The starting design is a 71-residue helical minibinder that lays its first helix across a DUF7673 domain-containing protein from Ectothiorhodospira haloalkaliphila.

Target sequence: MNPDALADPMEQDDTQWQRTQAAREAAGLPALMRLFEVAQTHGGQAATVRRFLLGLYNGDAWPMNLNDLRGLDPSIQADVLAVLAMDMSPRREIHHYVAGAEALLRAWWQRHAKP

Starting binder sequence: SSEEEVVRDFRVGLLETKMAYYTGQAGGDAIKAARLYKANSKDGDLDIPVKEEALKDNPELKAALKEVFSQ

Predicted complex (target, then binder):
């Protein structure tokens, strides 16, 4: 017997998706704000976080080596995971949560794209 | 410079987003929102021109922050 038979799957999926996404945004938005703050500091962790955010902005241009995330402090790793969870089925792109974020990502892009 | 302007504009947007988030957590109460912001920020980290721009359309929250940070 298949125990996964649910009521109307289209209506239940929409409600469940919205509930799940609201929970992911509740954790993910403050995590994203902290990551943007880290990204504006100096050092190797800041560089890794900038590449992570650029990868979410444009993964084709900025593929991410996931092993680099191992070098982040545990609290920053938790923030990365919360932002990834929010971005799995997102309501909006990560650069639309904060005014000016796309221009900042583009400025990083221009600086990092140079040899 | 253009990059300095981009960074400043982003810092304004980030503060706006933070205050909207804390206001939501506070159920719309400006004093509670200001207390949440203070609890999660370091004193002296605020750029006064960024704060003024971010809060220009929210005098109640601006007053609440002034009250909370002045004790």
């Amino acid at each position: 017997m298949n125990p996964d038979a649910l009521a109307d799957p289209m209506e239940q999926d929409d409600t469940q998706w919205q509930r799940t996404q609201a929970a992911r945004e509740a954790a993910g938005l403050p995590a994203l704000m902290r990551l943007f703050e880290v990204a504006q500091t100096h050092g190797g962790q800041a560089a890794t976080v900038r590449r992570f955010l650029l990868g979410l902005y444009n993964g084709d241009a900025w593929p991410m080596n996931l092993n680099d995330l191992r070098g982040l402090d545990p609290s920053i790793q938790a923030d990365v995971l919360a932002v990834l969870a929010m971005d799995m089925s997102p309501r909006r792109e990560i650069h639309h949560y904060v005014a000016g974020a796309e221009a900042l990502l583009r400025a990083w892009w221009q600086r990092h794209a140079k040899p | 410079s253009s990059e300095e302007e981009v960074v400043r504009d982003f810092r304004v947007g980030l503060l706006e987003t933070k205050m909207a988030y804390y206001t939501g957590q506070a159920g719309g109460d400006a004093i509670k929102a200001a207390r949440l912001y203070k609890a999660n920020s370091k004193d002296g980290d605020l750029d006064i021109p960024v704060k003024e721009e971010a809060l220009k359309d929210n005098p109640e929250l601006k007053a609440a922050l002034k009250e909370v940070f002045s004790q």

At one end of this helix, the binder's Glu3 forms a salt bridge with target Arg111, and Val6 rests against target Ala103 and Leu104. The binder's Phe10 sits among target Phe36, Gln40, Val98, Gly100, Ala101 and Leu104. Further along, its Leu14, Thr17, Lys18 and Tyr21 surround target Met33, with Lys18 also pairing with target Glu37. All structures and binding effects described here, however plausible, are computed rather than measured. Each mutant is compared with the parent sequence, meaning the best design up to that point.

L14H leaves the binder much weaker in predicted binding. Leu14 lies against target Met33, Glu37 and Val98. Histidine keeps the latter two, reaches Phe36 and hydrogen-bonds to the Met33 backbone, but the binder's Thr17 loses Met33 and its Asp43 comes close to the like-charged target Glu37. A polar ring probably suits this largely greasy patch less well than leucine does.

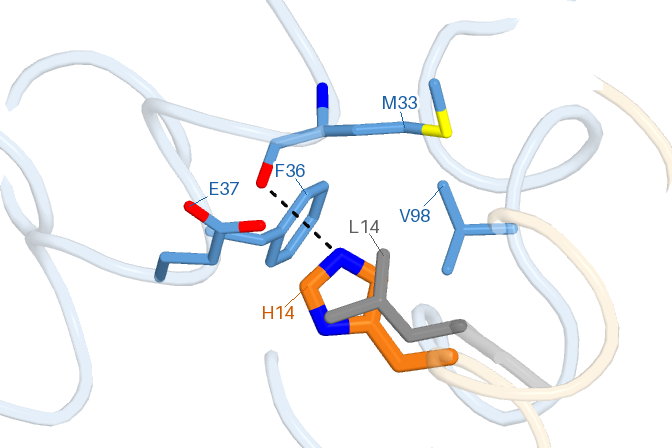
L14H beside target Met33, Phe36, Glu37 and Val98, with the old side chain in gray, the new one in orange and target residues in blue. The close-ups each come from a single predicted structure, whose polar contacts are dashed; the description keeps to bonds found in a majority of the models.

Between V6F+F10Y+L14V and the parent sequence, the predicted advantage lies heavily with the parent. The mutant cannot be placed reliably on the target, so its contacts are unknown. It enlarges the residue against target Ala103 and Leu104, adds a hydroxyl to the ring by Phe36 and shortens the side chain over Met33. Any of these could spoil the fit.

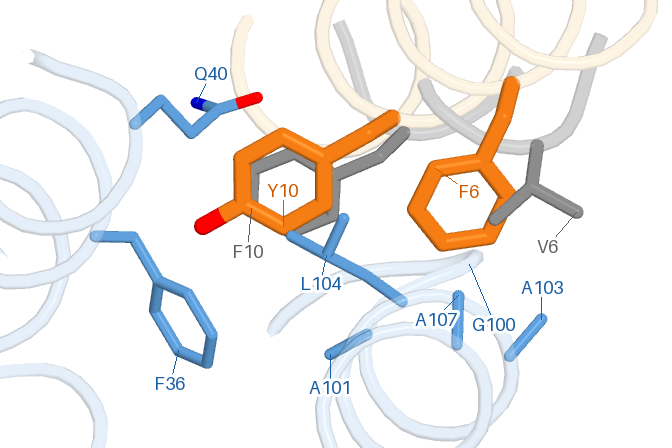
F10Y and V6F, overlaid on the earlier design's pose, near target Phe36, Gln40, Ala103 and Leu104.

What D9E+F10K+L14M does to predicted binding is reduce it sharply, and again no dependable arrangement emerges. Asp9 only grazes target Ala99, and methionine keeps position 14 hydrophobic. The likeliest cause is therefore the charged lysine replacing Phe10 in a mostly nonpolar pocket, although the substitutions are not separated.

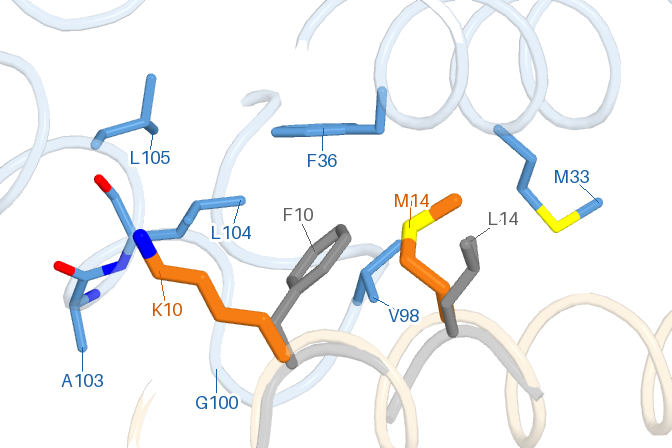
F10K and L14M, overlaid on the earlier design's pose, near target Met33, Phe36, Val98 and Leu104.

The computed effect of A30P on binding is essentially nil. This position lies in the binder's second helix, and neither alanine nor proline makes lasting contact with the target. Proline often disrupts helices, but it appears to be tolerated here.

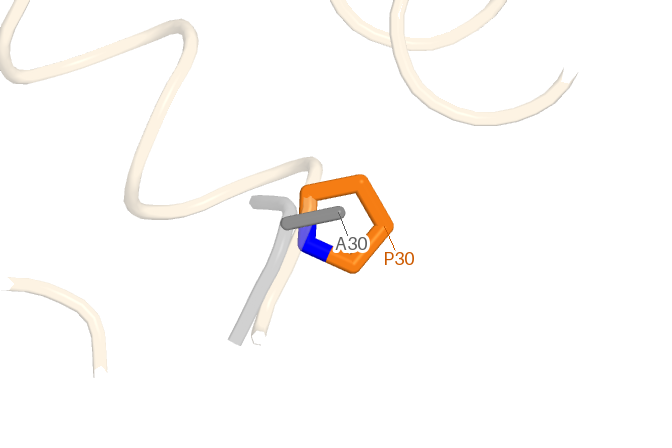
A30P, with no target residue close enough to be drawn.

The E3D+G13D+L14M mutant is predicted to bind far less tightly than the parent sequence, and its position on the target is uncertain. Aspartate shortens the side chain that reaches target Arg111, while methionine alters the cover over Met33. Gly13 skims target Val98 and Ala99, so an aspartate there may force bulk and charge into a narrow gap.

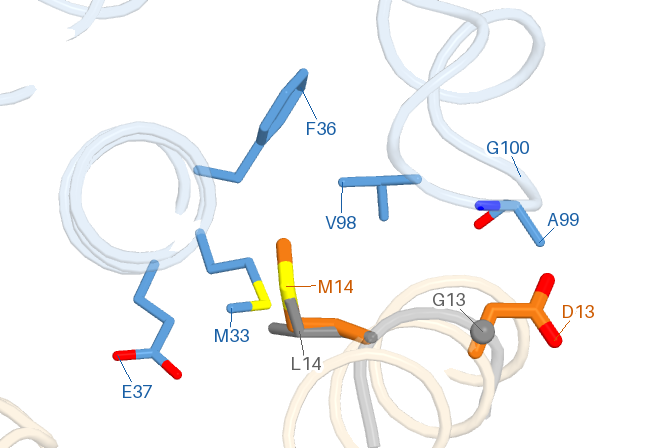
L14M and G13D near target Met33, Glu37, Val98 and Ala99.

F10H+G13F+T17I makes for a much weaker binder in the prediction, with no trustworthy model of the complex. The ring at position 10 becomes smaller and more polar, a large side chain faces the target loop at Val98 and Ala99, and the Thr17 hydroxyl disappears. Their shares of the loss cannot be assigned.

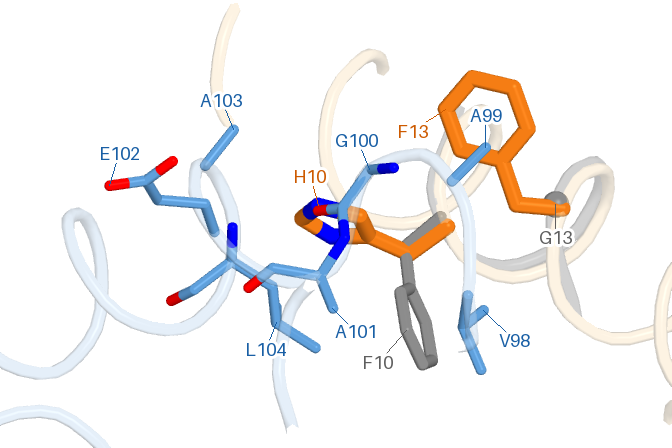
F10H and G13F, overlaid on the earlier design's pose, beside target Val98, Ala99, Gly100 and Leu104.

Set against T17I alone, the parent sequence has the advantage in predicted binding. Threonine touches target Leu29, Met33 and Val98 and hydrogen-bonds to the backbone of target Tyr97. Isoleucine keeps the nonpolar contacts but cannot make that bond. The extra bulk, the missing hydroxyl or both may account for the decline.

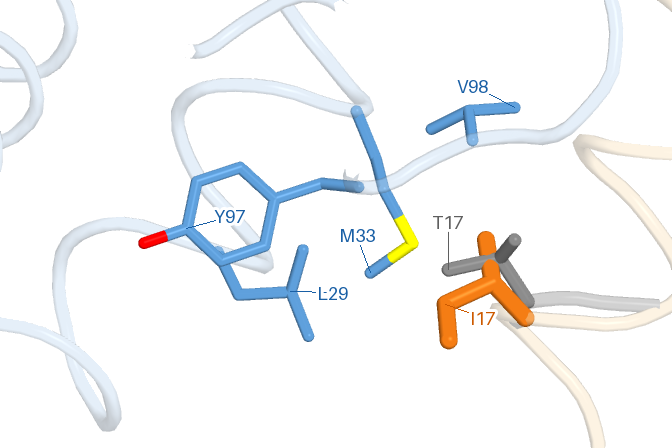
T17I among target Leu29, Met33, Tyr97 and Val98.

F10I greatly reduces predicted binding, and the mutant finds no well-defined seat on the target. Since isoleucine is also hydrophobic, greasiness alone seems insufficient here. The flat phenyl ring probably fills the space between target Phe36, Gly100 and Leu104 in a way that a shorter, branched side chain cannot.

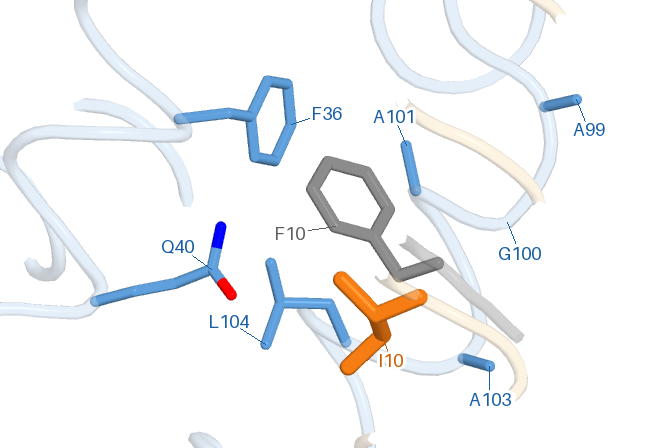
F10I near target Phe36, Gln40, Gly100 and Leu104.

The predicted effect of E3Y+K42S+K51M is favorable, and this mutant becomes the parent sequence. Tyr3 gives up the salt bridge to target Arg111 and instead lies against Ala107, Trp108, Arg111 and Pro115, hydrogen-bonding to Trp108. The binder's Phe10 loses touch with target Gly100. Position 42, in a binder loop, and position 51, in the third helix, make no persistent target contact before or after. The broader surface covered by tyrosine is a plausible source of the gain, but removing the two lysines may also contribute.

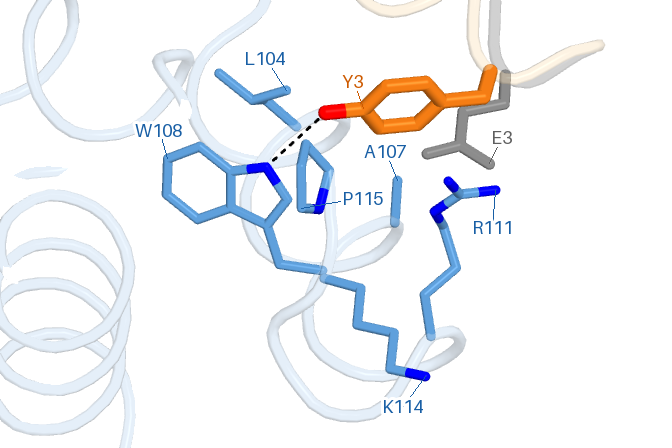
E3Y beside target Ala107, Trp108, Arg111 and Pro115.

Y21K leaves the binder weaker in the prediction. Tyr21, toward the far end of the first helix, covers target Pro30 and Met33, whereas lysine reaches only Pro30. The lost contact could matter, as could the added positive charge on a surface that includes target Arg34.

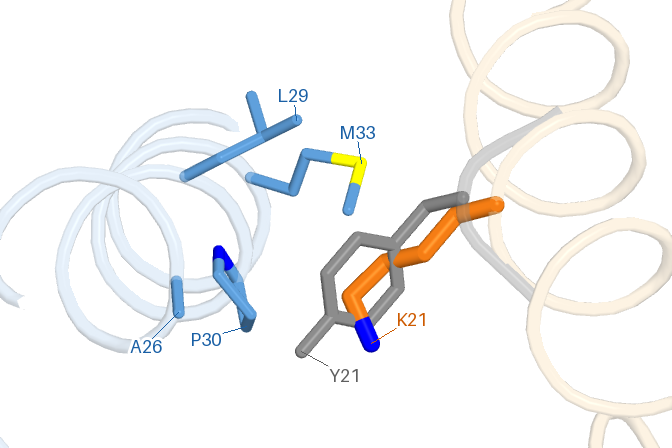
Y21K near target Leu29, Pro30 and Met33.

Y21D against the parent sequence is a tie in predicted binding, and the parent is kept. Aspartate merely brushes target Pro30 and Met33, and the binder's Thr17 loses its bond to target Tyr97. The ring is thus apparently dispensable. Lysine's charge or length is a better explanation for the previous result than lost contact alone.

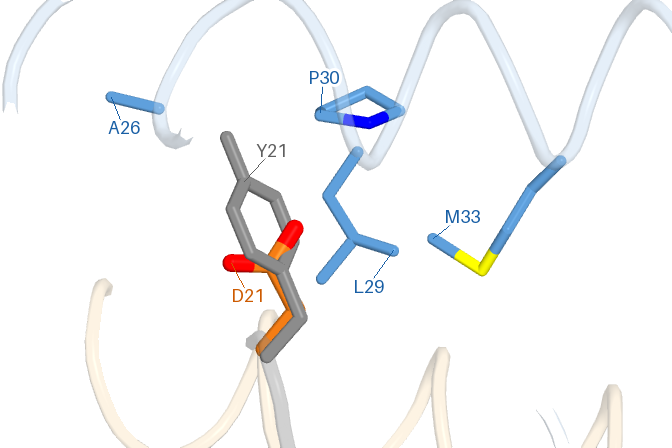
Y21D near target Leu29, Pro30 and Met33.

What F10D+L14F+T17S does to predicted binding is lower it steeply, leaving no credible docked structure. Aspartate puts a small charged group in place of the ring beside target Phe36 and Leu104, which is probably costly. A bulkier residue over target Met33 and the loss of threonine's methyl group may add to the damage.

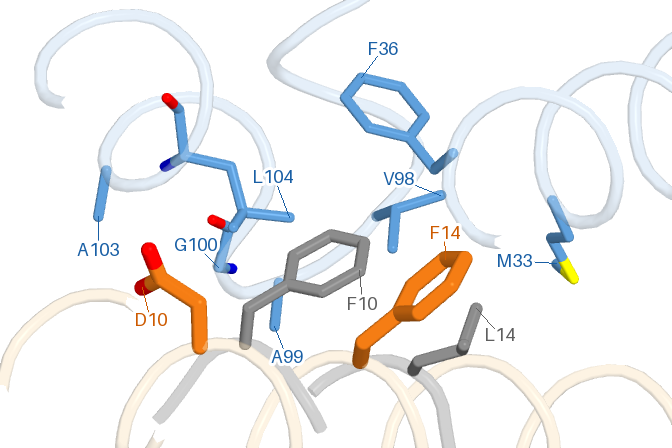
F10D and L14F near target Met33, Phe36, Val98 and Leu104.

Y3F has no appreciable effect on computed binding and is not carried forward. Phenylalanine still lies against target Ala107, Trp108 and Arg111, but without the hydrogen bond to Trp108 or the contact with Pro115. Elsewhere, the binder's Phe10 regains target Gly100 and its Thr17 lets go of target Tyr97. The tyrosine hydroxyl appears to add little to what the ring provides.

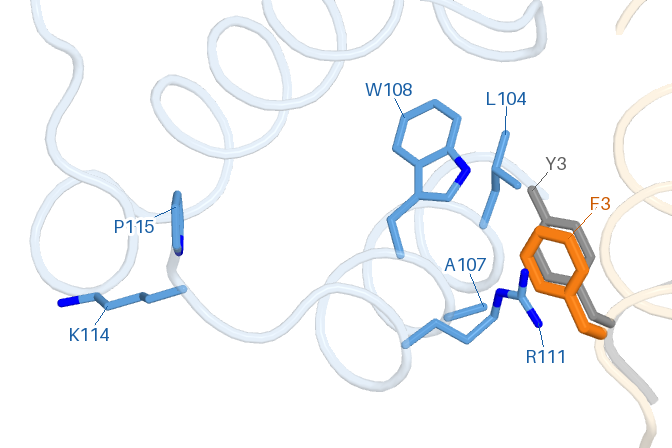
Y3F beside target Ala107, Trp108, Arg111 and Pro115.

The K18Q mutant is predicted to bind more tightly than the parent sequence and takes its place. Glutamine keeps the contact with target Met33 and exchanges the salt bridge to Glu37 for a hydrogen bond. The binder's Asn40 now bonds through backbone to target Arg34, its Ser41 bonds to Glu37, and its Phe10 touches Gly100. Meanwhile, binder Leu14 loses target Glu37, and Thr17 loses its bond to target Tyr97, which therefore seems inessential. Replacing the long, positive lysine may let the binder's loop settle against the target.

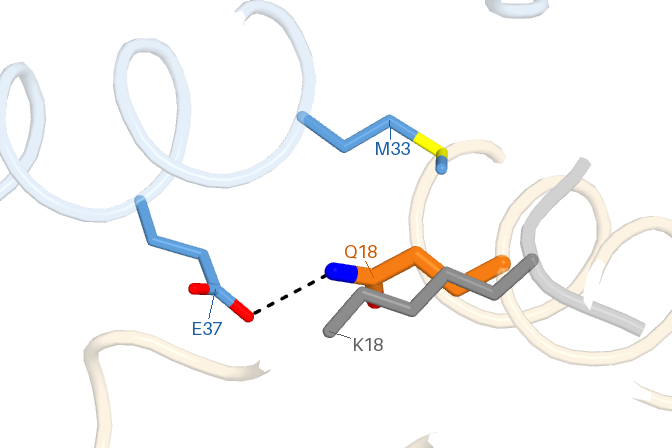
K18Q beside target Met33 and Glu37.

Y22D leaves the binder far weaker in predicted binding. Tyr22 has only glancing contact with target Pro30 and Met33, and aspartate has no consistent contact at all. Although the binder's Leu14 regains target Glu37, its Asn40, Ser41 and Ser42 lose their hydrogen bonds to target Arg34 and Glu37. The effect looks indirect: the tyrosine may support the part of the binder that presents this loop.

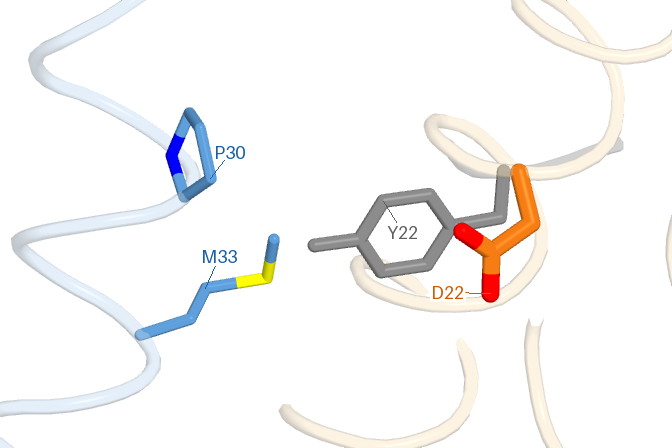
Y22D near target Pro30 and Met33.

In a comparison with Y3H+F10G+G13N, the parent sequence leads by a wide predicted margin. His3 retains only target Ala107, Gly10 vacates the pocket and scarcely reaches target Gln40, and the binder's Val6 loses target Leu104. Asn13 does meet target Ala99 and Gly100, and Thr17 bonds to the Ala99 backbone. These and other new contacts apparently cannot make up for the lost aromatic surface.

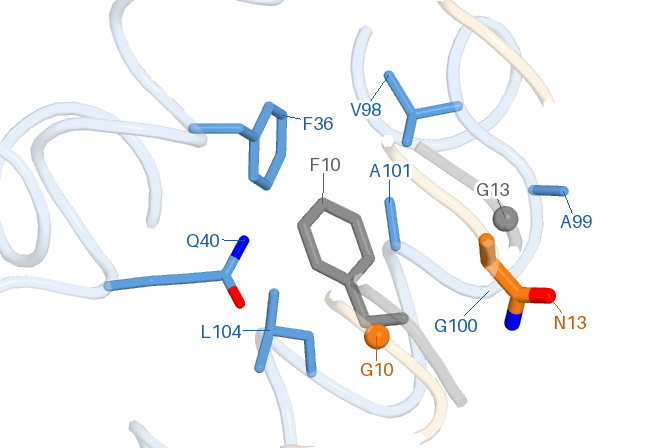
F10G and G13N near target Phe36, Gln40, Ala99, Gly100 and Leu104.

Q18E does essentially nothing to predicted binding, so glutamine stays. Glutamate still touches target Met33, but trades the hydrogen bond to Glu37 for a close approach of like charges. The contacts do not explain why this is tolerated. The result suggests that the earlier gain came more from removing lysine than from glutamine's hydrogen bond.

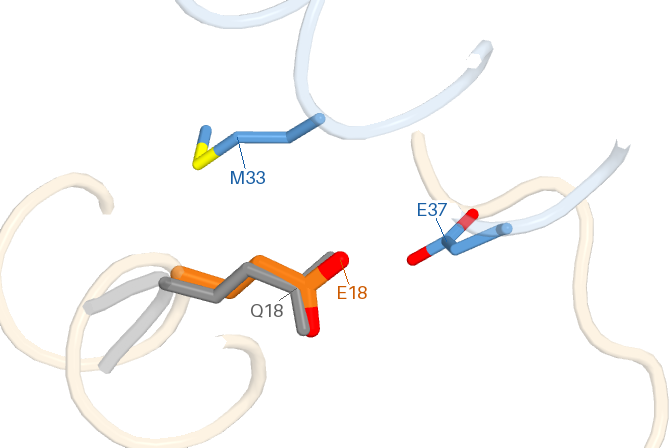
Q18E beside target Met33 and Glu37.

The predicted effect of F10H+Q18I+Y21W is strongly unfavorable. His10 stays in the pocket but loses target Gln40 and Val98. Ile18 abandons target Glu37 and lies against Leu29, Pro30 and Met33, while Trp21 shifts to target Glu25, Ala26 and Leu29. The bond to Glu37 from the binder's Ser41 is lost, though its Ser42 forms a new one. A poorer fit at position 10 would agree with F10I, but all three substitutions may share the cost.

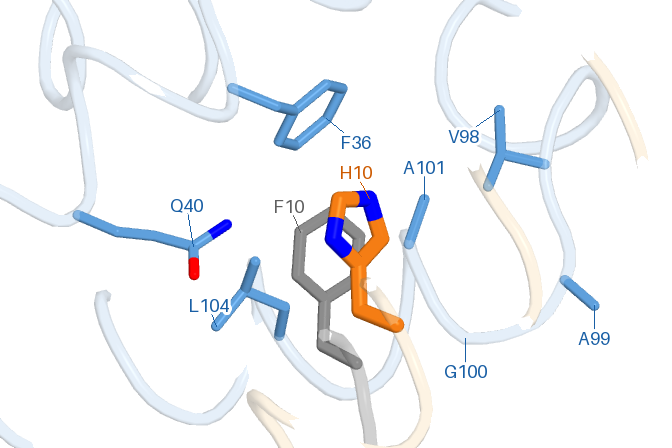
F10H among target Phe36, Gln40, Val98 and Leu104.

The F10Y mutant is predicted to bind far less tightly than the parent sequence. Tyrosine keeps most of phenylalanine's neighbors but loses target Gln40. Further along the helix, Gln18 loses its bond to target Glu37, and Tyr21 comes away from target Leu29 and Met33. The pocket probably has no good place for the hydroxyl, and accommodating it may shift the whole helix.

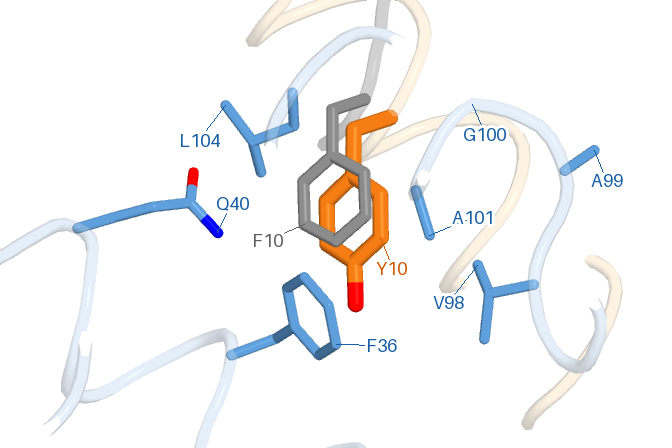
F10Y among target Phe36, Gln40, Val98 and Leu104.

The best design overall carries E3Y+K18Q+K42S+K51M. It is predicted to bind far better than the starting design, and its interface is modelled with confidence.

Final binder sequence: SSYEEVVRDFRVGLLETQMAYYTGQAGGDAIKAARLYKANSSDGDLDIPVMEEALKDNPELKAALKEVFSQ

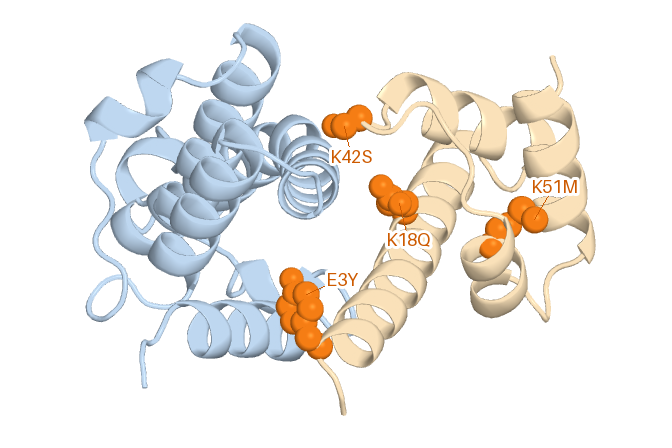
The final complex, with the target in pale blue, the binder in pale orange and the side chains that differ from the start as orange spheres.

The predictions favor a binder helix anchored by phenylalanine at position 10, in the pocket lined by target Phe36, Gln40, Val98, Gly100, Ala101 and Leu104. Every mutant that changes it fares much worse, including those with only isoleucine or tyrosine substituted. Leucine is preferred to histidine at position 14, and threonine to isoleucine at 17, both over target Met33 and Val98. Val6 and Gly13 are worth keeping, though they are changed only alongside other residues. At position 3, tyrosine and phenylalanine serve about equally against target Trp108 and Arg111.

Around target Arg34 and Glu37, the models favor glutamine or glutamate at binder position 18, with binder residues 40 to 42 supplying hydrogen bonds. Position 21 accepts tyrosine or aspartate. They disfavor lysine at 18 or 21, even where it offers a salt bridge, and aspartate in place of Tyr22, a residue that seems to matter despite hardly meeting the target.